# A helical minibinder on an Acinetobacter DUF4442 protein

The starting design is a 63-residue minibinder that rests its second and third helices against a DUF4442 domain-containing protein from Acinetobacter. All structures and binding outcomes described here are computed predictions, not measurements.

Target (possibly one domain of the protein): MSQALKIWKSFQKKPGGKYIFSRLLCIKIPYFSSISPLLETLAPDYCEVSMKKHNAVLNHLDTVHAIAICNLAELAAGTMTDASVPKTHSWILKGMQVEYLKKATTDLRAIATPADLNIQWDEITEYQVNVEVLDMAQDIVCHAFITMRVSPKKKKTNKQA

Starting design: GSRRLSIAEMRRALRAELARVEGKDERLTDQIRAALYQLKRLPRSKSARDYVQRFVEAMVARQ

Modelled complex:
Amino acid sequence: MSQALKIWKSFQKKPGGKYIFSRLLCIKIPYFSSISPLLETLAPDYCEVSMKKHNAVLNHLDTVHAIAICNLAELAAGTMTDASVPKTHSWILKGMQVEYLKKATTDLRAIATPADLNIQWDEITEYQVNVEVLDMAQDIVCHAFITMRVSPKKKKTNKQA
Amino acid sequence: GSRRLSIAEMRRALRAELARVEGKDERLTDQIRAALYQLKRLPRSKSARDYVQRFVEAMVARQ
Repeated sequence: MSQALKIWKSFQKKPGGKYIFSRLLCIKIPYFSSISPLLETLAPDYCEVSMKKHNAVLNHLDTVHAIAICNLAELAAGTMTDASVPKTHSWILKGMQVEYLKKATTDLRAIATPADLNIQWDEITEYQVNVEVLDMAQDIVCHAFITMRVSPKKKKTNKQA
Repeated sequence: GSRRLSIAEMRRALRAELARVEGKDERLTDQIRAALYQLKRLPRSKSARDYVQRFVEAMVARQ
């Protein structure tokens, strides 16, 4: 189990614990603070993150900025990936494909799930994540397909004898 | 197997497995609870329903 998931499970049971965890995440990764995210749910193969529509994330048309939506989607995918990838492997963002389907006029939620179920971690180099970003009417405002590069962690050379 | 499962069928299968593995397999317990949550929160999402059905089928096949 990842360390972030262990900490999440401890915090999410407490009053205000989701909020505290989300603030700690933003301290560790300050760029995410710009969208004021709230981690709603985290499990292996699942992540939900919400954000409120607020002035710091708006474009000139008073809708949520396209890049803020990308920030939210990447946060959901990255957090899910961290909770899902085994400790024997590392990962890094390789790419993101994004399609905007509706103007983002309300608070938003990003839902991350893996594209594939039957993962043999030692046999793959890519881990792919689907993210749906929903508005308060539950309409999809953005779909993101995010690719992580996955590789085994480097370790000391073992002598096999 | 390959047939479309209703939300009710998926919830029933997920709850049965949750009762069996809760306290024994923490990762699977977390995954099952997340799948149940998806069915409640995202009933209109085809991708969520398809994902959960594939999860249920894989879970049942493992038994």

At one end of binder helix 2, E26 and D30 form salt bridges with target K9, while binder R27 and Q31 lie against target P44. The helix then crosses a strand surface around target Y46 and reaches target E48. Helix 3 runs alongside, from target E132 to a loop containing target P114 and L117. Each variant is made from, and compared with, the best design so far, called the current lead.

## The strand surface around target E48 and E132

R41V replaces a helix 2 arginine that forms a salt bridge with target E48 but also lies near the positively charged target R109. The mutation is predicted to diminish binding. Valine only grazes those two residues, so it may give up the charge pair without offering anything in return.

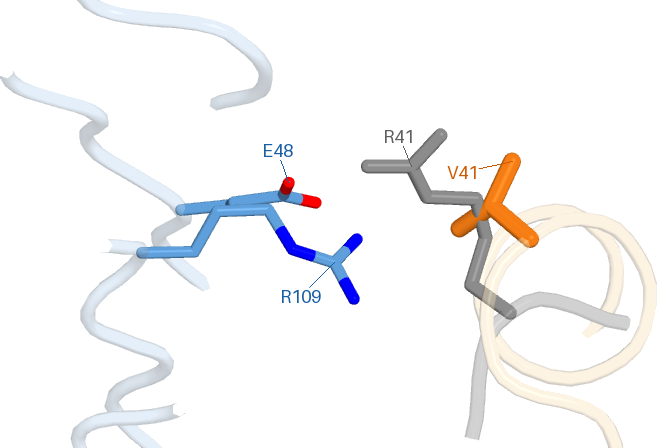
R41V beside target E48 and R109, with the old side chain in gray, the new one in orange and target residues in blue. Dashes in these pictures mark polar contacts in a single prediction; the text follows the consensus of the predictions, so the two can differ.

In helix 3, S47M exchanges a serine that hydrogen-bonds to target E132 for methionine. This variant is predicted to boost binding and becomes the current lead. The methionine lies against target I111 and E132, and its longer, nonpolar reach may supply useful packing in this version of the binder.

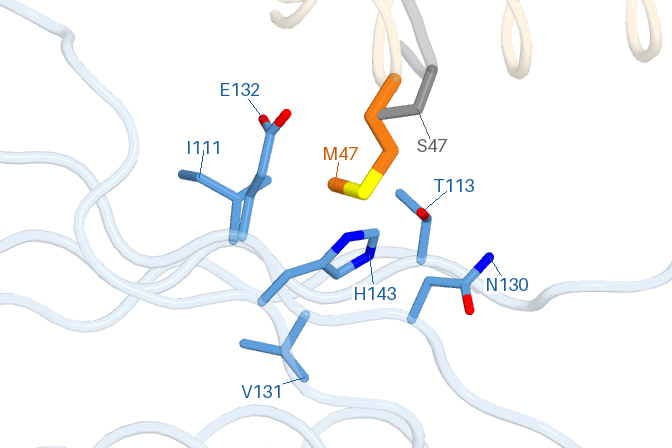
S47M with target I111, N130 and E132.

M47Y puts an aromatic ring in place of that methionine against target I111 and E132. Binding is predicted to diminish. Tyrosine still meets E132 but touches target H143 instead of I111, suggesting that the rigid ring cannot settle where the flexible chain does.

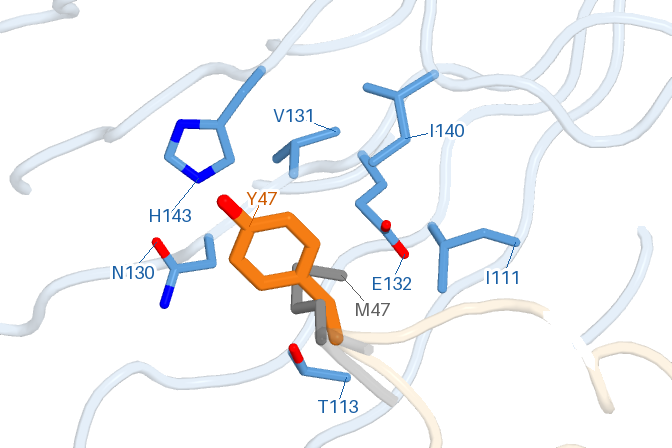
M47Y among target I111, E132 and H143.

M47D substitutes a short acidic side chain for the same methionine, and is also predicted to diminish binding. The aspartate sits close to target E132, making repulsion between the carboxylates a likely cause. Contacts change elsewhere too, with binder Y37 losing its hydrogen bond to target E48. The current lead keeps M47.

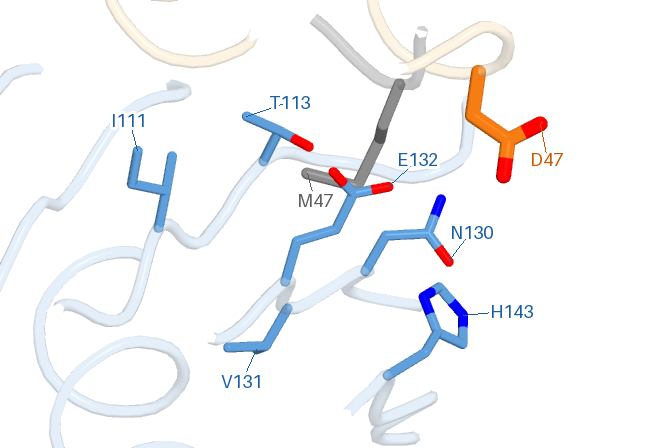
M47D near target I111 and E132.

## The target loop at A115

Farther along helix 3, R54L removes an arginine that, in the current lead, hydrogen-bonds to the backbone of target A115. The change is predicted to diminish binding sharply. Leucine makes only glancing contact with target L117, and its side chain cannot donate a hydrogen bond, which probably leaves this part of the helix poorly anchored.

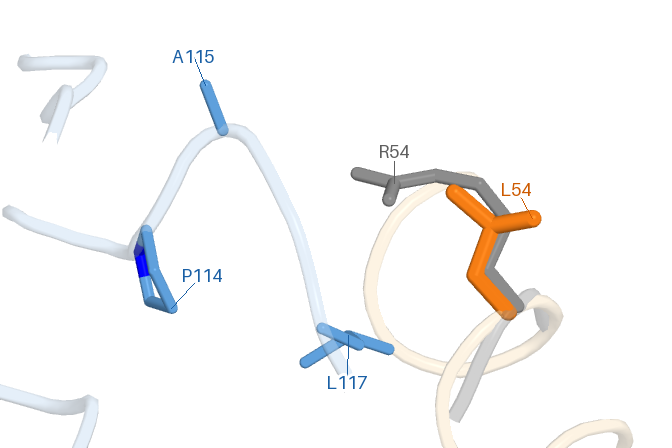
R54L beside target P114, A115 and L117.

R54E keeps the position facing target A115 polar but reverses its charge. Predicted binding is again greatly diminished. Glutamate merely brushes target L117, and a carboxylate cannot donate to a backbone carbonyl. Together, the two variants suggest that arginine's reach and donor groups matter more than polarity alone.

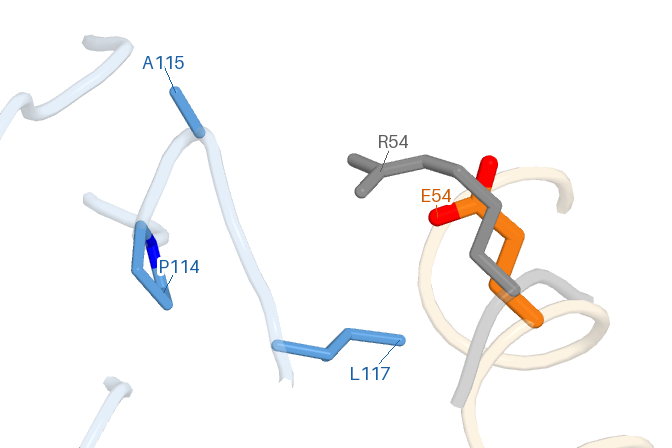
R54E with target P114, A115 and L117.

## The central patch around target P44 and Y46

Q38F places phenylalanine in helix 2, where glutamine rests on target Y46. It is predicted to boost binding and is carried forward with S47M. The ring keeps the Y46 contact and extends to target T41, C47, I111 and T113. A broad hydrophobic side chain plausibly covers this strand surface better than an amide, which is costly to remove from water.

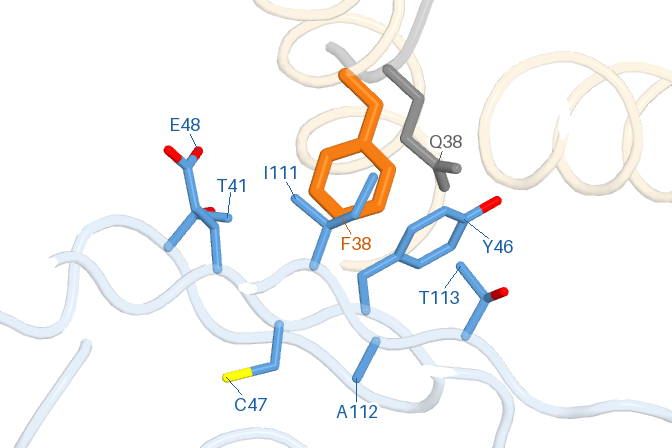
Q38F among target T41, Y46, C47, I111 and T113.

R27E reverses the charge of a helix 2 arginine that lies on target P44 and hydrogen-bonds to the backbone of target S84. The mutation is predicted to diminish binding severely, and the binder can no longer be placed reliably. No new contacts can be assigned, although glutamate's inability to donate that hydrogen bond is a plausible cause.

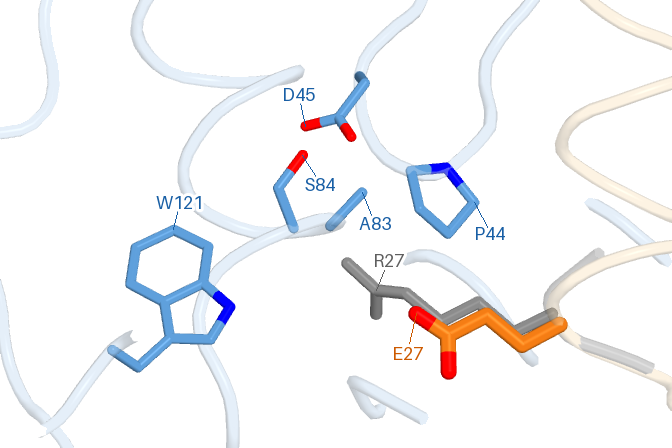
R27E, laid onto the earlier design's pose, near target P44, D45 and S84.

F38M trades the binder's ring, spread over target Y46 and the neighbouring strand residues, for a flexible hydrophobic chain. This is predicted to diminish binding. Methionine retains only target Y46 and T113 as partners, so the shape and breadth of phenylalanine appear to count as well as its hydrophobicity.

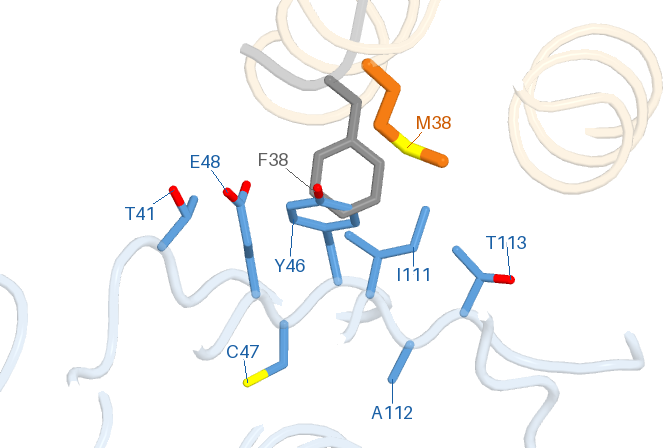
F38M with target T41, Y46, I111 and T113.

From helix 3, binder Y51 spans target Y46, T113, P114 and L117. Shortening it through Y51T is predicted to diminish binding. Threonine hydrogen-bonds to T113 but reaches none of the others, and binder F55 also loses contact with target L117. The new bond apparently does not compensate for the lost aromatic packing.

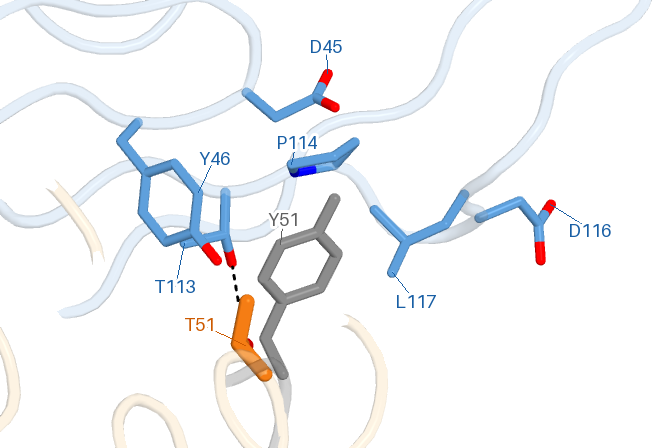
Y51T among target Y46, T113, P114 and L117.

Q31F introduces a ring in place of a helix 2 glutamine that touches target P44 and Y46 and hydrogen-bonds to target D45. Binding is predicted to diminish greatly, leaving the arrangement of the complex uncertain. Phenylalanine cannot make the bond to D45 and may be too bulky here. The substitution that suits binder position 38 therefore does not transfer to position 31.

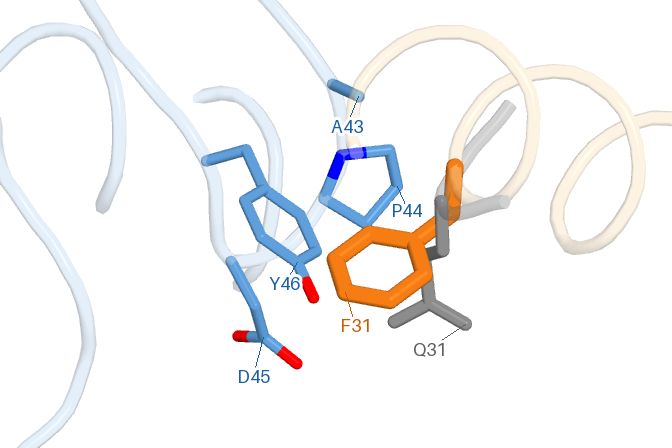
Q31F, laid onto the earlier design's pose, with target P44, D45 and Y46.

R27K preserves the positive charge at the binder position that meets target P44 and the S84 backbone. It is predicted to diminish binding substantially. Lysine still lies against P44, but the hydrogen bond to S84 is absent. Charge alone thus seems insufficient, and the length and geometry of arginine are probably important.

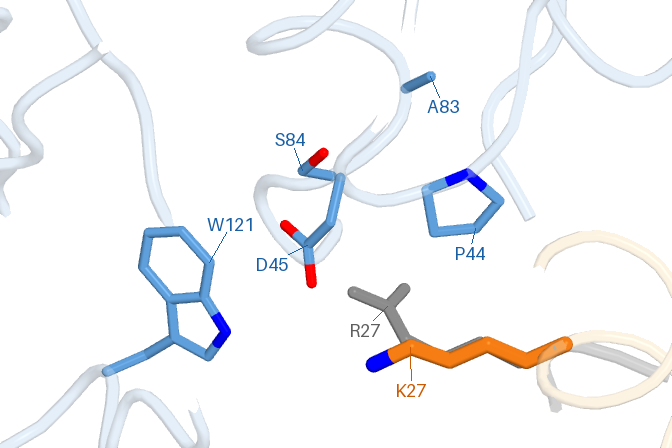
R27K near target P44 and S84.

## The margins of the interface

R62M alters an arginine near the binder's C-terminus that has no persistent contact with the target. Predicted binding is essentially unchanged, and the mutation is not retained. Methionine finds no stable partner either, as expected for a position outside the interface.

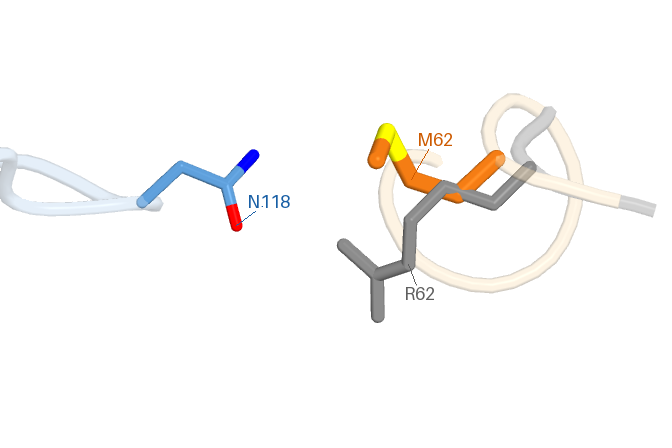
R62M with target N118.

R27W offers a large indole in place of the arginine contacting target P44 and S84. This variant is predicted to diminish binding markedly and yields no dependable placement on the target. Tryptophan has a flat face and a hydrogen-bond donor, but presumably cannot present them as arginine does.

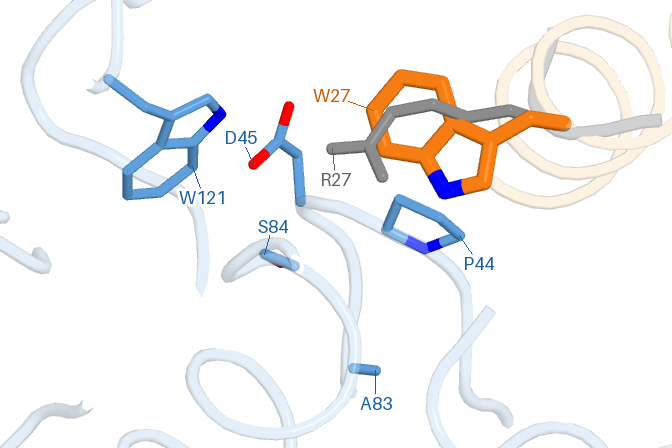
R27W, laid onto the earlier design's pose, near target P44, S84 and W121.

In the loop between the binder's contacting helices, L42S replaces a leucine resting on target I111. The change is predicted to leave binding about the same, so leucine stays. Serine hydrogen-bonds to target R109, as does the backbone of binder R41, and these polar contacts may offset the lost packing.

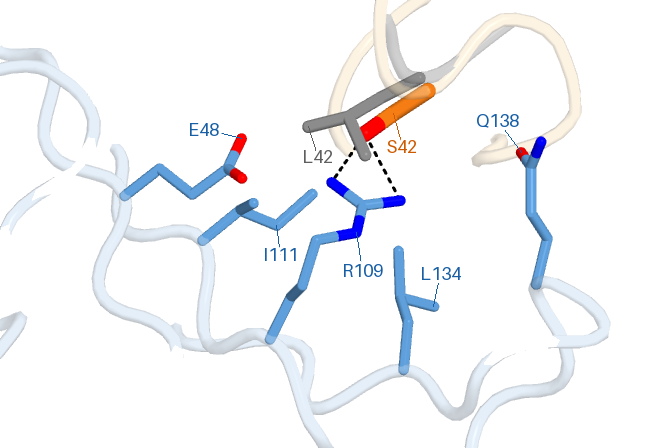
L42S beside target R109 and I111.

## Helix 2 against target K9 and Y46

D30M removes the binder aspartate that lies against target K9 and forms a salt bridge with it. The mutation is predicted to diminish binding strongly. Methionine touches target A43 instead and the binder shifts, with its E26 losing contact with target M1 and its Q31 with target P44. New polar contacts appear elsewhere, but the original charge pair seems important for holding the helix in register.

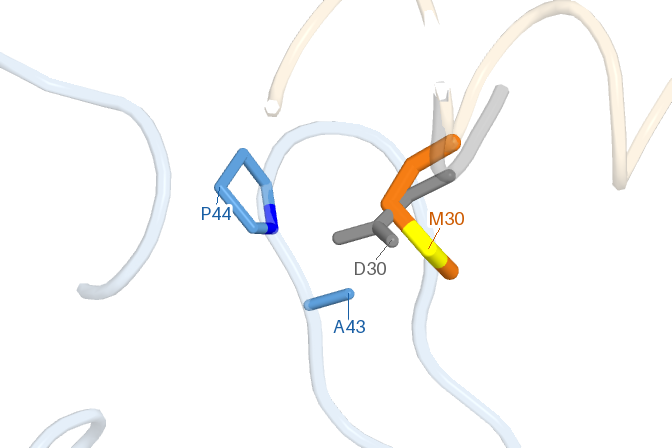
D30M near target A43 and P44, with the old binder laid onto the new pose.

One helical turn away, A34M enlarges a binder alanine that sits directly on target Y46. Predicted binding diminishes steeply, and no trustworthy pose emerges. The likely explanation is steric: the helix may pass too close to the tyrosine to accommodate a long side chain.

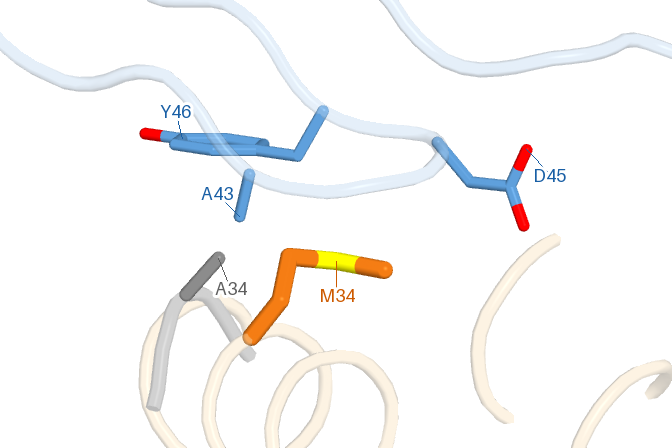
A34M with target A43, D45 and Y46.

## Either side of the binder's connecting loop

M47S restores the original serine where methionine now contacts target I111, N130, V131 and E132. Binding is predicted to hold roughly steady, and the current lead keeps M47. Serine lies against target E132, which also hydrogen-bonds to the backbone of binder residues 46 and 47, while binder Y51 gains a hydrogen bond to target D45. These contacts may compensate for the lost packing. Methionine's earlier advantage appears to depend on context, since it is not evident with F38 present in the binder.

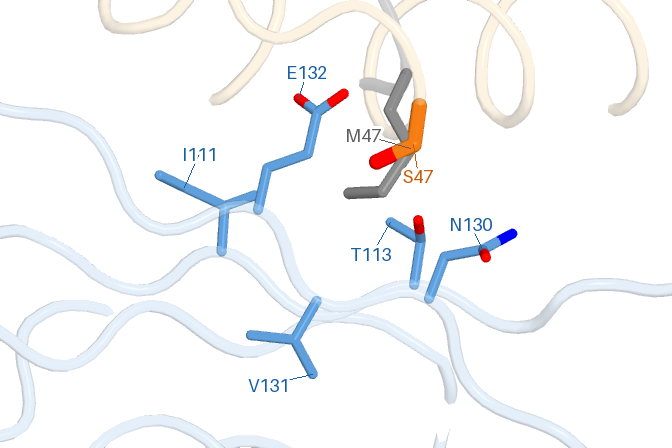
M47S among target I111, N130, V131 and E132.

R41E reverses the charge of the binder arginine that pairs with target E48 and lies near target R109. It is predicted to boost binding and becomes the current lead. Glutamate makes no persistent target contact, but binder P43 takes over from L42 and M47 against target I111, and binder R27 adds packing against target S84. Replacing repulsion from R109 with longer-range attraction could help, an attraction that valine could not provide. The contacts do not establish this, however, and valine was tested in the starting design.

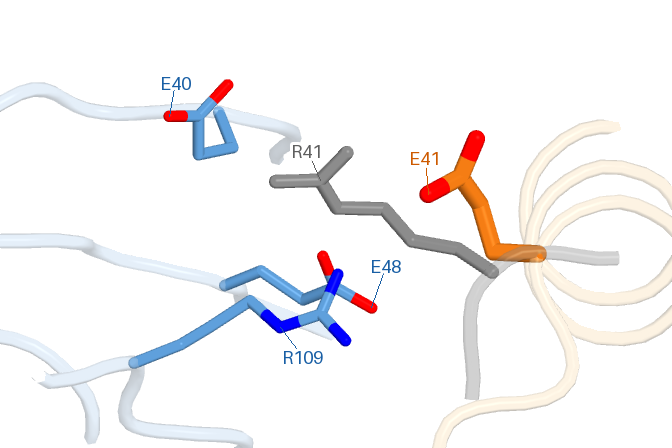
R41E with target E40, E48 and R109.

## The interface as a whole

The best design overall carries Q38F, R41E and S47M. Together they are predicted to boost binding greatly over the starting design, and the interface is modelled with confidence.

Final design: GSRRLSIAEMRRALRAELARVEGKDERLTDQIRAALYFLKELPRSKMARDYVQRFVEAMVARQ

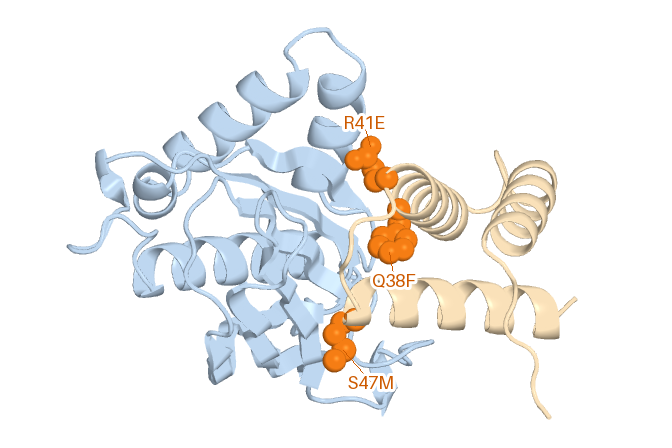
The final complex, with the target in pale blue, the binder in pale orange and the side chains changed by Q38F, R41E and S47M as orange spheres.

Along binder helix 2, the predictions favor specific polar anchors followed by close packing. The anchors are arginine at 27 for the target S84 backbone, aspartate at 30 for target K9, and glutamine at 31 for target D45. Over target Y46, they favor a small alanine at binder position 34 and a phenylalanine ring at 38. On helix 3, the preferred residues are tyrosine at 51, covering target T113, P114 and L117, and arginine at 54, reaching the target A115 backbone.

Other binder positions allow more choice. Position 47 accepts methionine or serine once F38 is present, 42 accepts leucine or serine, and 62 appears to contribute little. At 41, glutamate is favored despite the loss of a salt bridge, whereas valine is not. The predictions argue against aspartate or tyrosine at 47 beside target E132, added bulk at 34, loss of the rings at 38 and 51, and replacement of the polar anchors, even by a change as conservative as lysine for arginine at 27.